A tyrosine on the target, a nitroreductase family deazaflavin-dependent oxidoreductase, meets acidic, basic and aromatic side chains from a 63-residue minibinder.

Target: MHMMISMLTITVTKMKLPEPLFVIINPVMRLVLSSPLHFVASRSLLLMRYRGRRSGIWRTTPLRYVEDGDVFRCFSSRNTQWWRNLEDGAQVTLTVRGKRVDCEAAVVTDQARARALLAAYLEQFPQDAAYHEVSLTPNRQPDPASLERAAANSVVVEARP

Starting binder: DDDDDDDDRREQFKFYLFAIYDVMLFLIKRAEKKTSDKKVRKKLEKVAEDLADAIVKLMRAMQ

The predicted pose of the binder on its target:
Amino acid sequence: MHMMISMLTITVTKMKLPEPLFVIINPVMRLVLSSPLHFVASRSLLLMRYRGRRSGIWRTTPLRYVEDGDVFRCFSSRNTQWWRNLEDGAQVTLTVRGKRVDCEAAVVTDQARARALLAAYLEQFPQDAAYHEVSLTPNRQPDPASLERAAANSVVVEARP
Amino acid sequence: DDDDDDDDRREQFKFYLFAIYDVMLFLIKRAEKKTSDKKVRKKLEKVAEDLADAIVKLMRAMQ
């Protein structure tokens, strides 16, 4: 665990990845996460099927998530565009632990609440901290300075059945 | 404002790299629990370390 966290604090620069790599890996992993193999990986991973607000085309994005009662809270980088389709709320379909769940999803607009939600998520799943570029203290708690930076660059989406 | 762009694809690639790593680490940890042979367990720990190093190198190469 410490090795994974140390390795993954490296900042990823803006670099265009090869198009064939995206074309092949994304569909394959969508199939894996939709299949029984999700059981191995699925504790904090889901697929969200959403409709593009401009194109009308249905698309799917993988997300890290936590459950709180009936609510699914999903976390992504603010630099992406997919969440903009949910700013005013939208119907989505989640694939969670191999099951499809229809939800109403919307972006959390209150930044203080979004920051608190990100913090709580990373306290529950400290192994995900490196994905969000959050450093952990020796006690495996999110480092406040890195968490503040991550919160500014993150989006939280809540999905309710 | 587009539904599909390079930033979304880059984030999905990063997501899948870490998801693959999570799956492989889980399988390695499970194999470590099932073996009584310390030599095999040590080799499995080495594989996990090598995988972590490979992920870091791949991320750097994509910069």
């Amino acid at each position: 665990m410490h090795m994974m966290i140390s390795m993954l604090t490296i900042t990823v620069t803006k670099m265009k990845l090869p198009e064939p790599l995206f074309v092949i890996i994304n569909p394959v992993m969508r199939l894996v996460l939709s299949s029984p193999l999700h059981f191995v990986a699925s504790r904090s991973l889901l697929l969200m099927r959403y409709r593009g607000r401009r194109s009308g085309i249905w698309r799917t994005t993988p997300l890290r998530y936590v459950e709180d009662g009936d609510v699914f809270r999903c976390f992504s980088s603010r630099n992406t565009q997919w969440w903009r389709n949910l700013e005013d709320g939208a119907q989505v379909t989640l694939t969670v632990r191999g099951k499809r769940v229809d939800c109403e999803a919307a972006v959390v607009t209150d930044q203080a609440r979004a920051r608190a939600l990100l913090a709580a998520y990373l306290e529950q799943f400290p192994q995900d901290a490196a994905y969000h570029e959050v450093s952990l203290t020796p006690n495996r708690q999110p480092d406040p300075a890195s968490l503040e930076r991550a919160a500014a660059n993150s989006v939280v989406v809540e999905a309710r059945p | 404002d587009d539904d599909d762009d390079d930033d979304d694809r880059r984030e999905q690639f990063k997501f899948y790299l870490f998801a693959i790593y999570d799956v492989m680490l889980f399988l390695i940890k499970r194999a470590e629990k099932k073996t009584s042979d310390k030599k095999v367990r040590k080799k499995l720990e080495k594989v996990a370390e090598d995988l972590a190093d490979a992920i870091v190198k791949l991320m750097r190469a994509m910069q």

That tyrosine is Y131. All structures and binding effects here are predicted by computation, and none is measured. Each mutant carries edits to the binder and is compared with the parent, the best design so far.

## Mutant 1

Does D3G reduce the binder's predicted affinity?

Result: No, it raises it, and this mutant becomes the parent. In the binder's opening loop, D3 touches target G52 and R59 and hydrogen-bonds to S55. Glycine gives these up, but the pose shifts and the backbone of binder D2 bonds to target Y50 and R59, perhaps helped by glycine's flexibility.

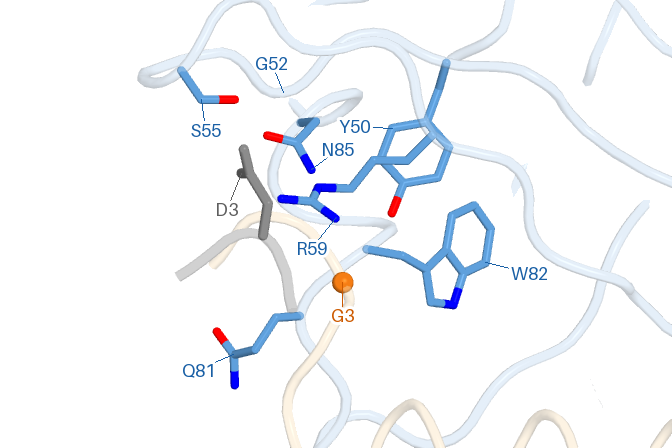
D3G near target Y50, S55 and R59, with the old side chain gray, the new residue orange and the target's residues blue. Dashes in these pictures mark polar contacts in a single prediction; the text goes by what most predictions agree on, which may be fewer bonds.

## Mutant 2

Is there any predicted binding benefit from F15P with F18V?

Result: None; they are a large liability. In the parent's first helix, F15 lies against target L45, P62, L63 and R64, and F18 against R64, D128 and Y131. The mutant cannot be placed reliably. Lost rings and a helix-disrupting proline could both contribute.

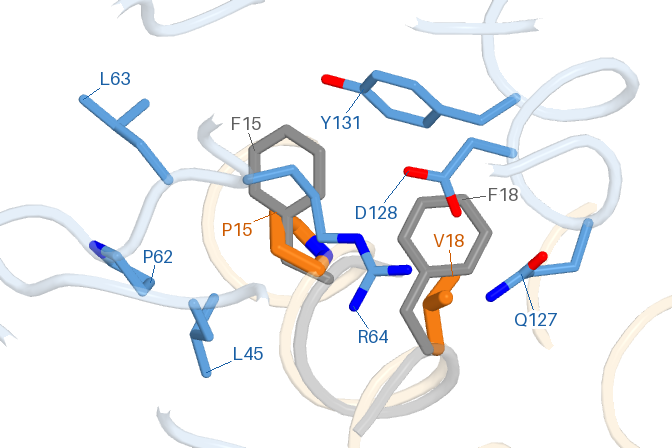
F15P and F18V with target L45, P62, R64 and Y131.

## Mutant 3

Is A52F expected to increase affinity?

Result: Yes, an increase is expected, and the edit is kept. Alanine in the binder's second helix makes no consistent contact, whereas phenylalanine reaches target P126, Q127, L136 and R140. The ring probably buries a previously unused surface.

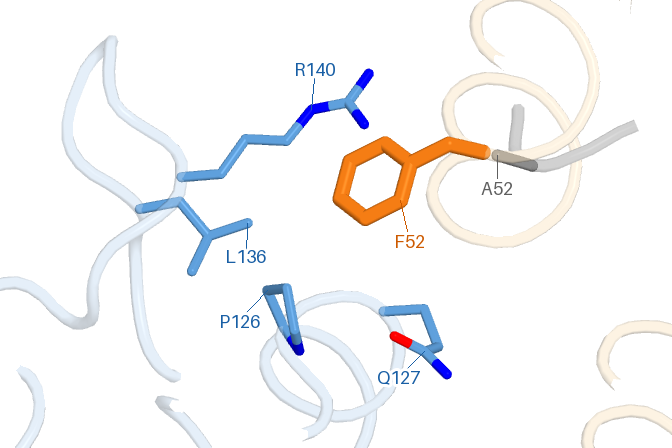
A52F with target P126, Q127, L136 and R140.

## Mutant 4

How is F52V predicted to fare against the target, compared with the parent?

Result: It fares worse, so binder F52 stays. Valine loses the patch around target P126 and L136. Like alanine, it is nonpolar but short, suggesting that reach matters here.

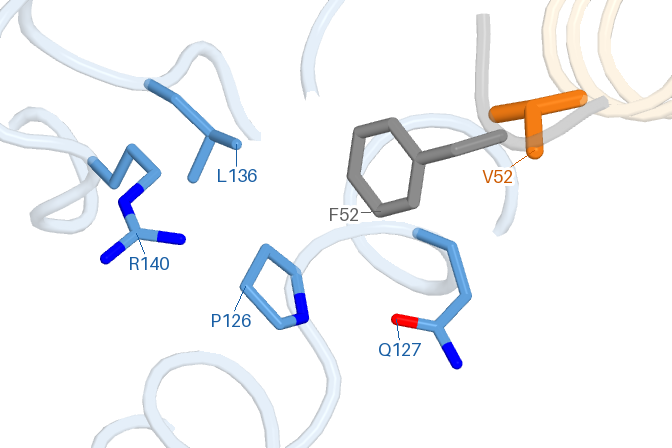
F52V with target P126, Q127, L136 and R140.

## Mutant 5

Does modelled binding survive D7F, F15L and F26E intact?

Result: No, it weakens, and the parent stands. Along the binder's first helix, position 7 touches target N79 and T80 either way. Leucine at 15 loses target L45 and L63 while gaining P62. Glutamate at 26 trades packing against target V40 and R43 for a salt bridge to R43. Reduced nonpolar packing may be the cost, but no single edit can be blamed.

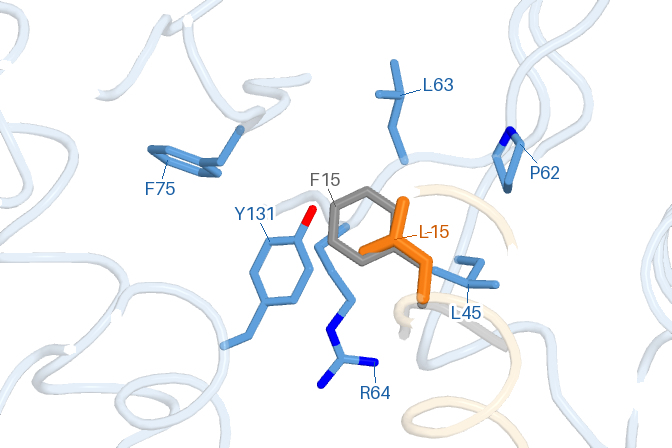
F15L with target L45, P62, L63, R64 and Y131.

## Mutant 6

Does D8E improve predicted binding, or is it a liability?

Result: Neither; it is about neutral and is not kept. Early in the binder's first helix, aspartate hydrogen-bonds to the backbone of target Q81 and W82. Glutamate instead pairs with target R59, which loses its salt bridge to binder D4. The gains and losses appear to cancel.

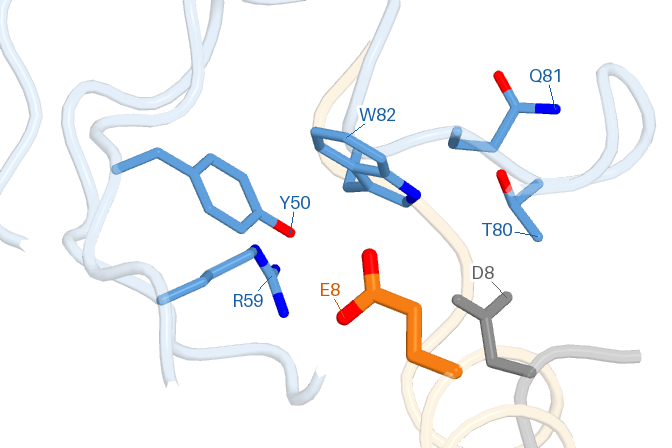
D8E with target R59, T80, Q81 and W82.

## Mutant 7

Do E11R, Y16F and F18H reduce computed affinity?

Result: Yes, they reduce it, and all are dropped. Arginine at binder position 11 replaces hydrogen bonds to target S76, S77, W82 and Y131 with one to T61. Phenylalanine at 16 loses target N26, L45 and P62, while histidine at 18 leaves Q127 and Y131 and bonds to D128. The pose also shifts, further obscuring each edit's share.

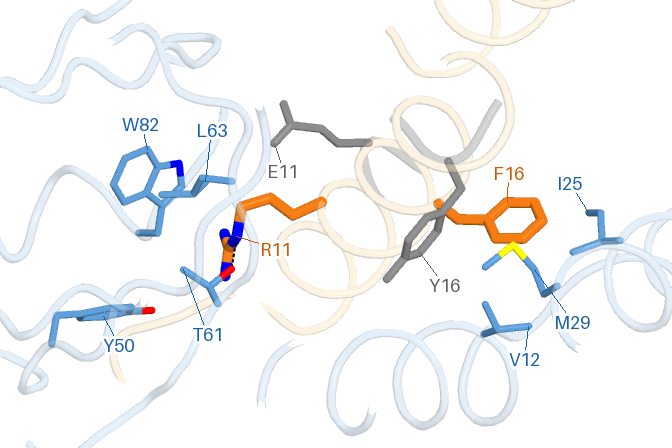
E11R and Y16F with target I25, M29, T61 and W82.

## Mutant 8

Does Q12D bring any binding benefit?

Result: Yes, a predicted benefit, and it is carried forward. In the binder's first helix, aspartate keeps glutamine's hydrogen bond to target T61 and contact with P62, but loses the bond to N26. That hardly explains the gain. Closer seating nearby may help, as binder F15 gains target P62 and S76, and binder Y16 gains target R30.

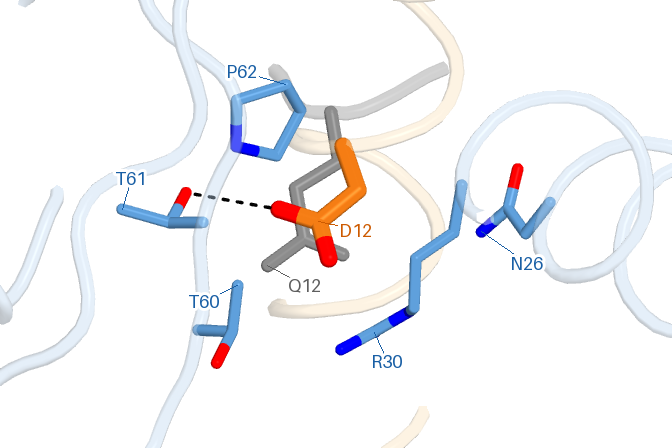
Q12D with target N26, R30, T61 and P62.

## Mutant 9

Are E11Q and F15V expected to increase affinity?

Result: No; a decrease is expected, so the parent stays. Glutamine at binder position 11 keeps the hydrogen bond to target Y131 and adds one to S76. Valine at 15 loses target L45, R64, S76 and Y131, the likelier cause, although this pair cannot establish it.

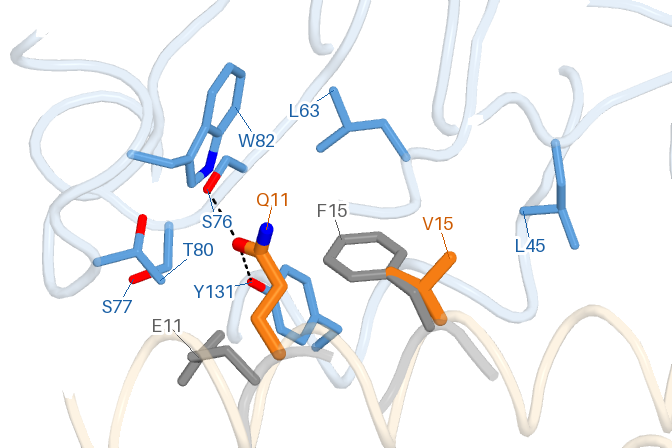
F15V and E11Q with target L45, L63, S76 and Y131.

## Mutant 10

How does the mutant with D1N, D5S and R10H compare with the parent in predicted binding?

Result: It fares better and becomes the parent. In the binder's loop, position 1 loses its salt bridge to target R54, and position 5 still only grazes R59. Helical position 10 stays against target F22. These contacts do not explain the improvement, though binder D8 and D12 gain contacts with target Q81 and T61, respectively.

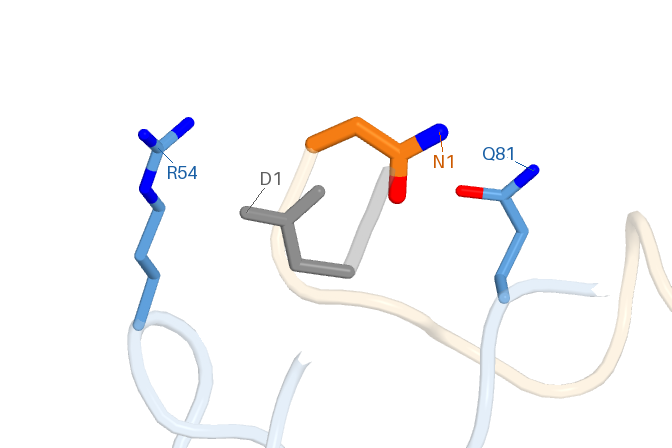
D1N with target R54 and Q81, the old binder overlaid on the new pose.

## Mutant 11

Does predicted binding survive Y16M intact?

Result: No, it weakens greatly, and tyrosine stays. Binder Y16 spans target N26, M29, R30, L33, L47 and P62, while methionine keeps only M29. A slender, flexible chain apparently cannot fill this space between the target's helix and strands.

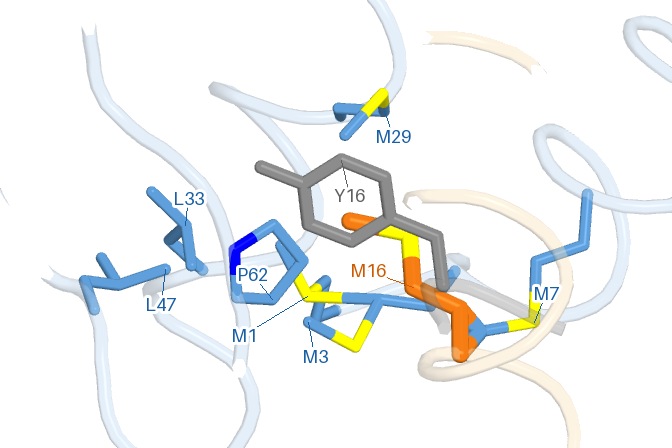
Y16M with target M29, L33, L47 and P62.

## Mutant 12

Do D12N, K14R and I55M improve modelled binding, or are they a liability?

Result: They are a large liability and are discarded. Binder position 12 still bonds to target T61, 14 still rests on Y131, and 55, in the second helix, still only brushes Q127. Elsewhere, target N26 loses its contacts with binder R9 and Y16. The modest local changes leave so large a drop unexplained.

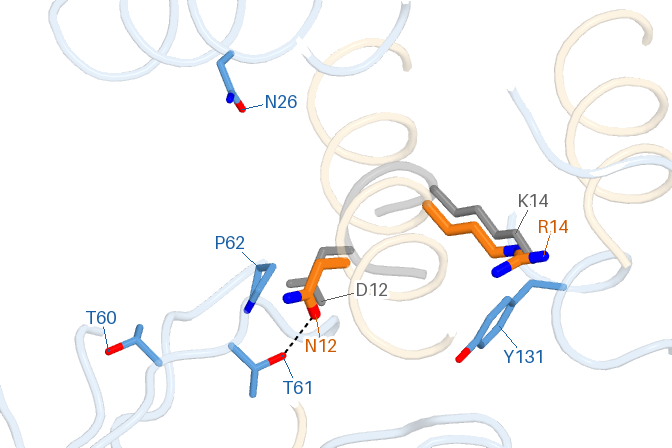
D12N and K14R with target N26, T61, P62 and Y131.

## Mutant 13

Does F15V alone reduce predicted affinity?

Result: Yes, sharply, so the parent is retained. Valine holds target L45, P62 and L63 but loses R64, S76 and Y131. With the edit isolated, the ring's reach across this largely nonpolar pocket looks important, consistent with the earlier mutants carrying proline, leucine or valine here.

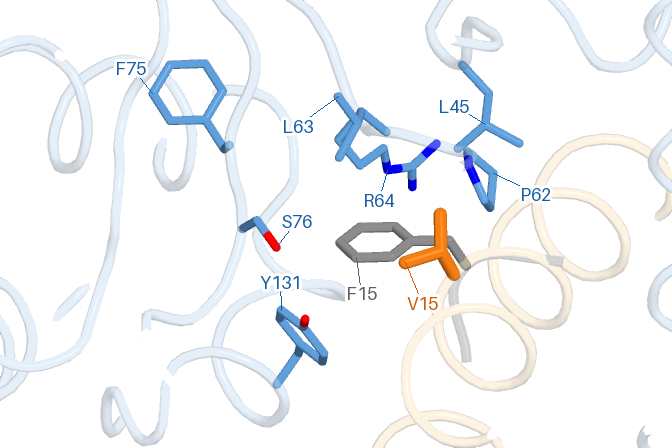
F15V with target L45, P62, L63, R64, S76 and Y131.

## Mutant 14

Is any binding benefit predicted from Y16D?

Result: None; it is a severe liability and is not kept. Tyrosine's broad contact shrinks to a glancing touch on target M29. Aspartate is short and charged, probably a poor match for the greasy surface of target M29, L33 and L47.

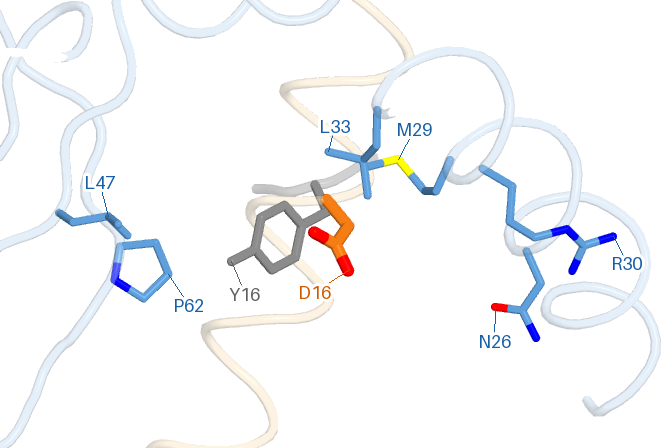
Y16D with target N26, M29, R30, L33 and L47.

## Mutant 15

Are D6E and M59I expected to increase affinity?

Result: Yes, an increase is expected, and both join the parent. In the binder's second helix, isoleucine settles against target A130 and Y131, which methionine only skims. Binder position 6 loses a salt bridge to target R59 and lands beside the like-charged E19. The new packing seems the likelier benefit, but neither edit is tested alone.

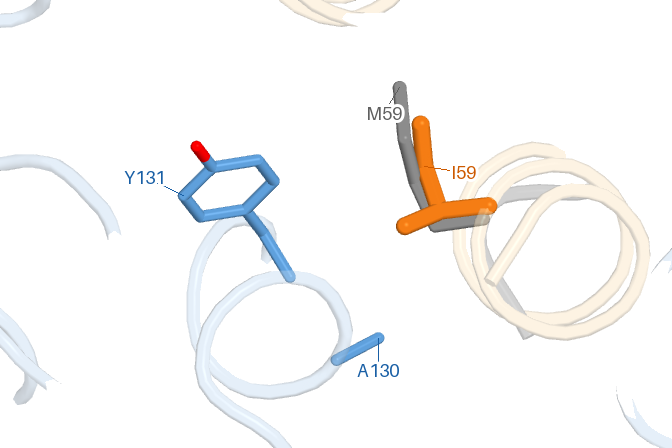
M59I with target A130 and Y131.

## Mutant 16

How is F13V predicted to fare compared with the parent?

Result: It fares worse and is dropped. From the binder's first helix, F13 covers target L17, L21, F22 and I25. Valine loses L21 and I25, presumably leaving part of this hydrophobic patch uncovered.

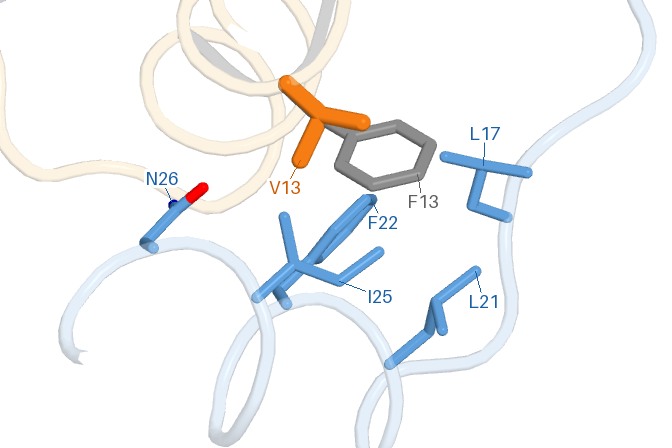
F13V with target L17, L21, F22 and I25.

## What this target wants

The best design is mutant 15, carrying D1N, D3G, D5S, D6E, R10H, Q12D, A52F and M59I. Its interface is confidently modelled, and its predicted binding is far better than the starting binder's.

Final binder: NDGDSEDDRHEDFKFYLFAIYDVMLFLIKRAEKKTSDKKVRKKLEKVAEDLFDAIVKLIRAMQ

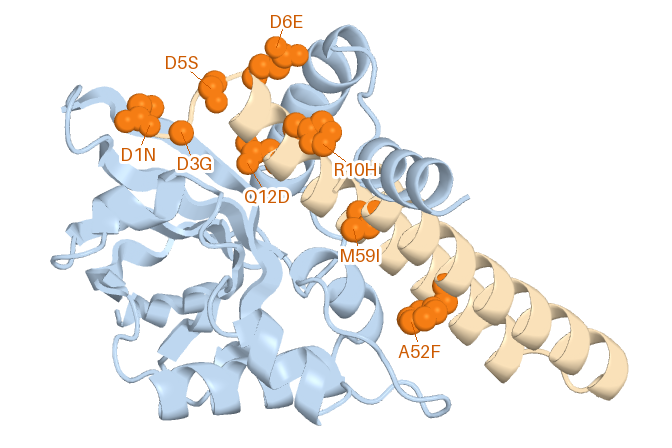
The final complex, with the target pale blue, the binder pale orange and side chains that differ from the start as orange spheres.

The predictions favor large aromatic side chains on the binder's first helix: F13 on the patch around target L21, F15 between target L45 and Y131, and Y16 against target M29 and L33. On the second helix, they favor phenylalanine at 52, reaching target P126 and L136, and possibly isoleucine at 59 beside target Y131.

Around this core, they favor glycine at binder position 3 and aspartate at 12, next to target T61. Binder E11 keeps a hydrogen bond to target Y131, though its value is never isolated. Above all, the predictions argue against replacing the core aromatics with smaller side chains, even nonpolar ones, or putting a short, charged residue at 16.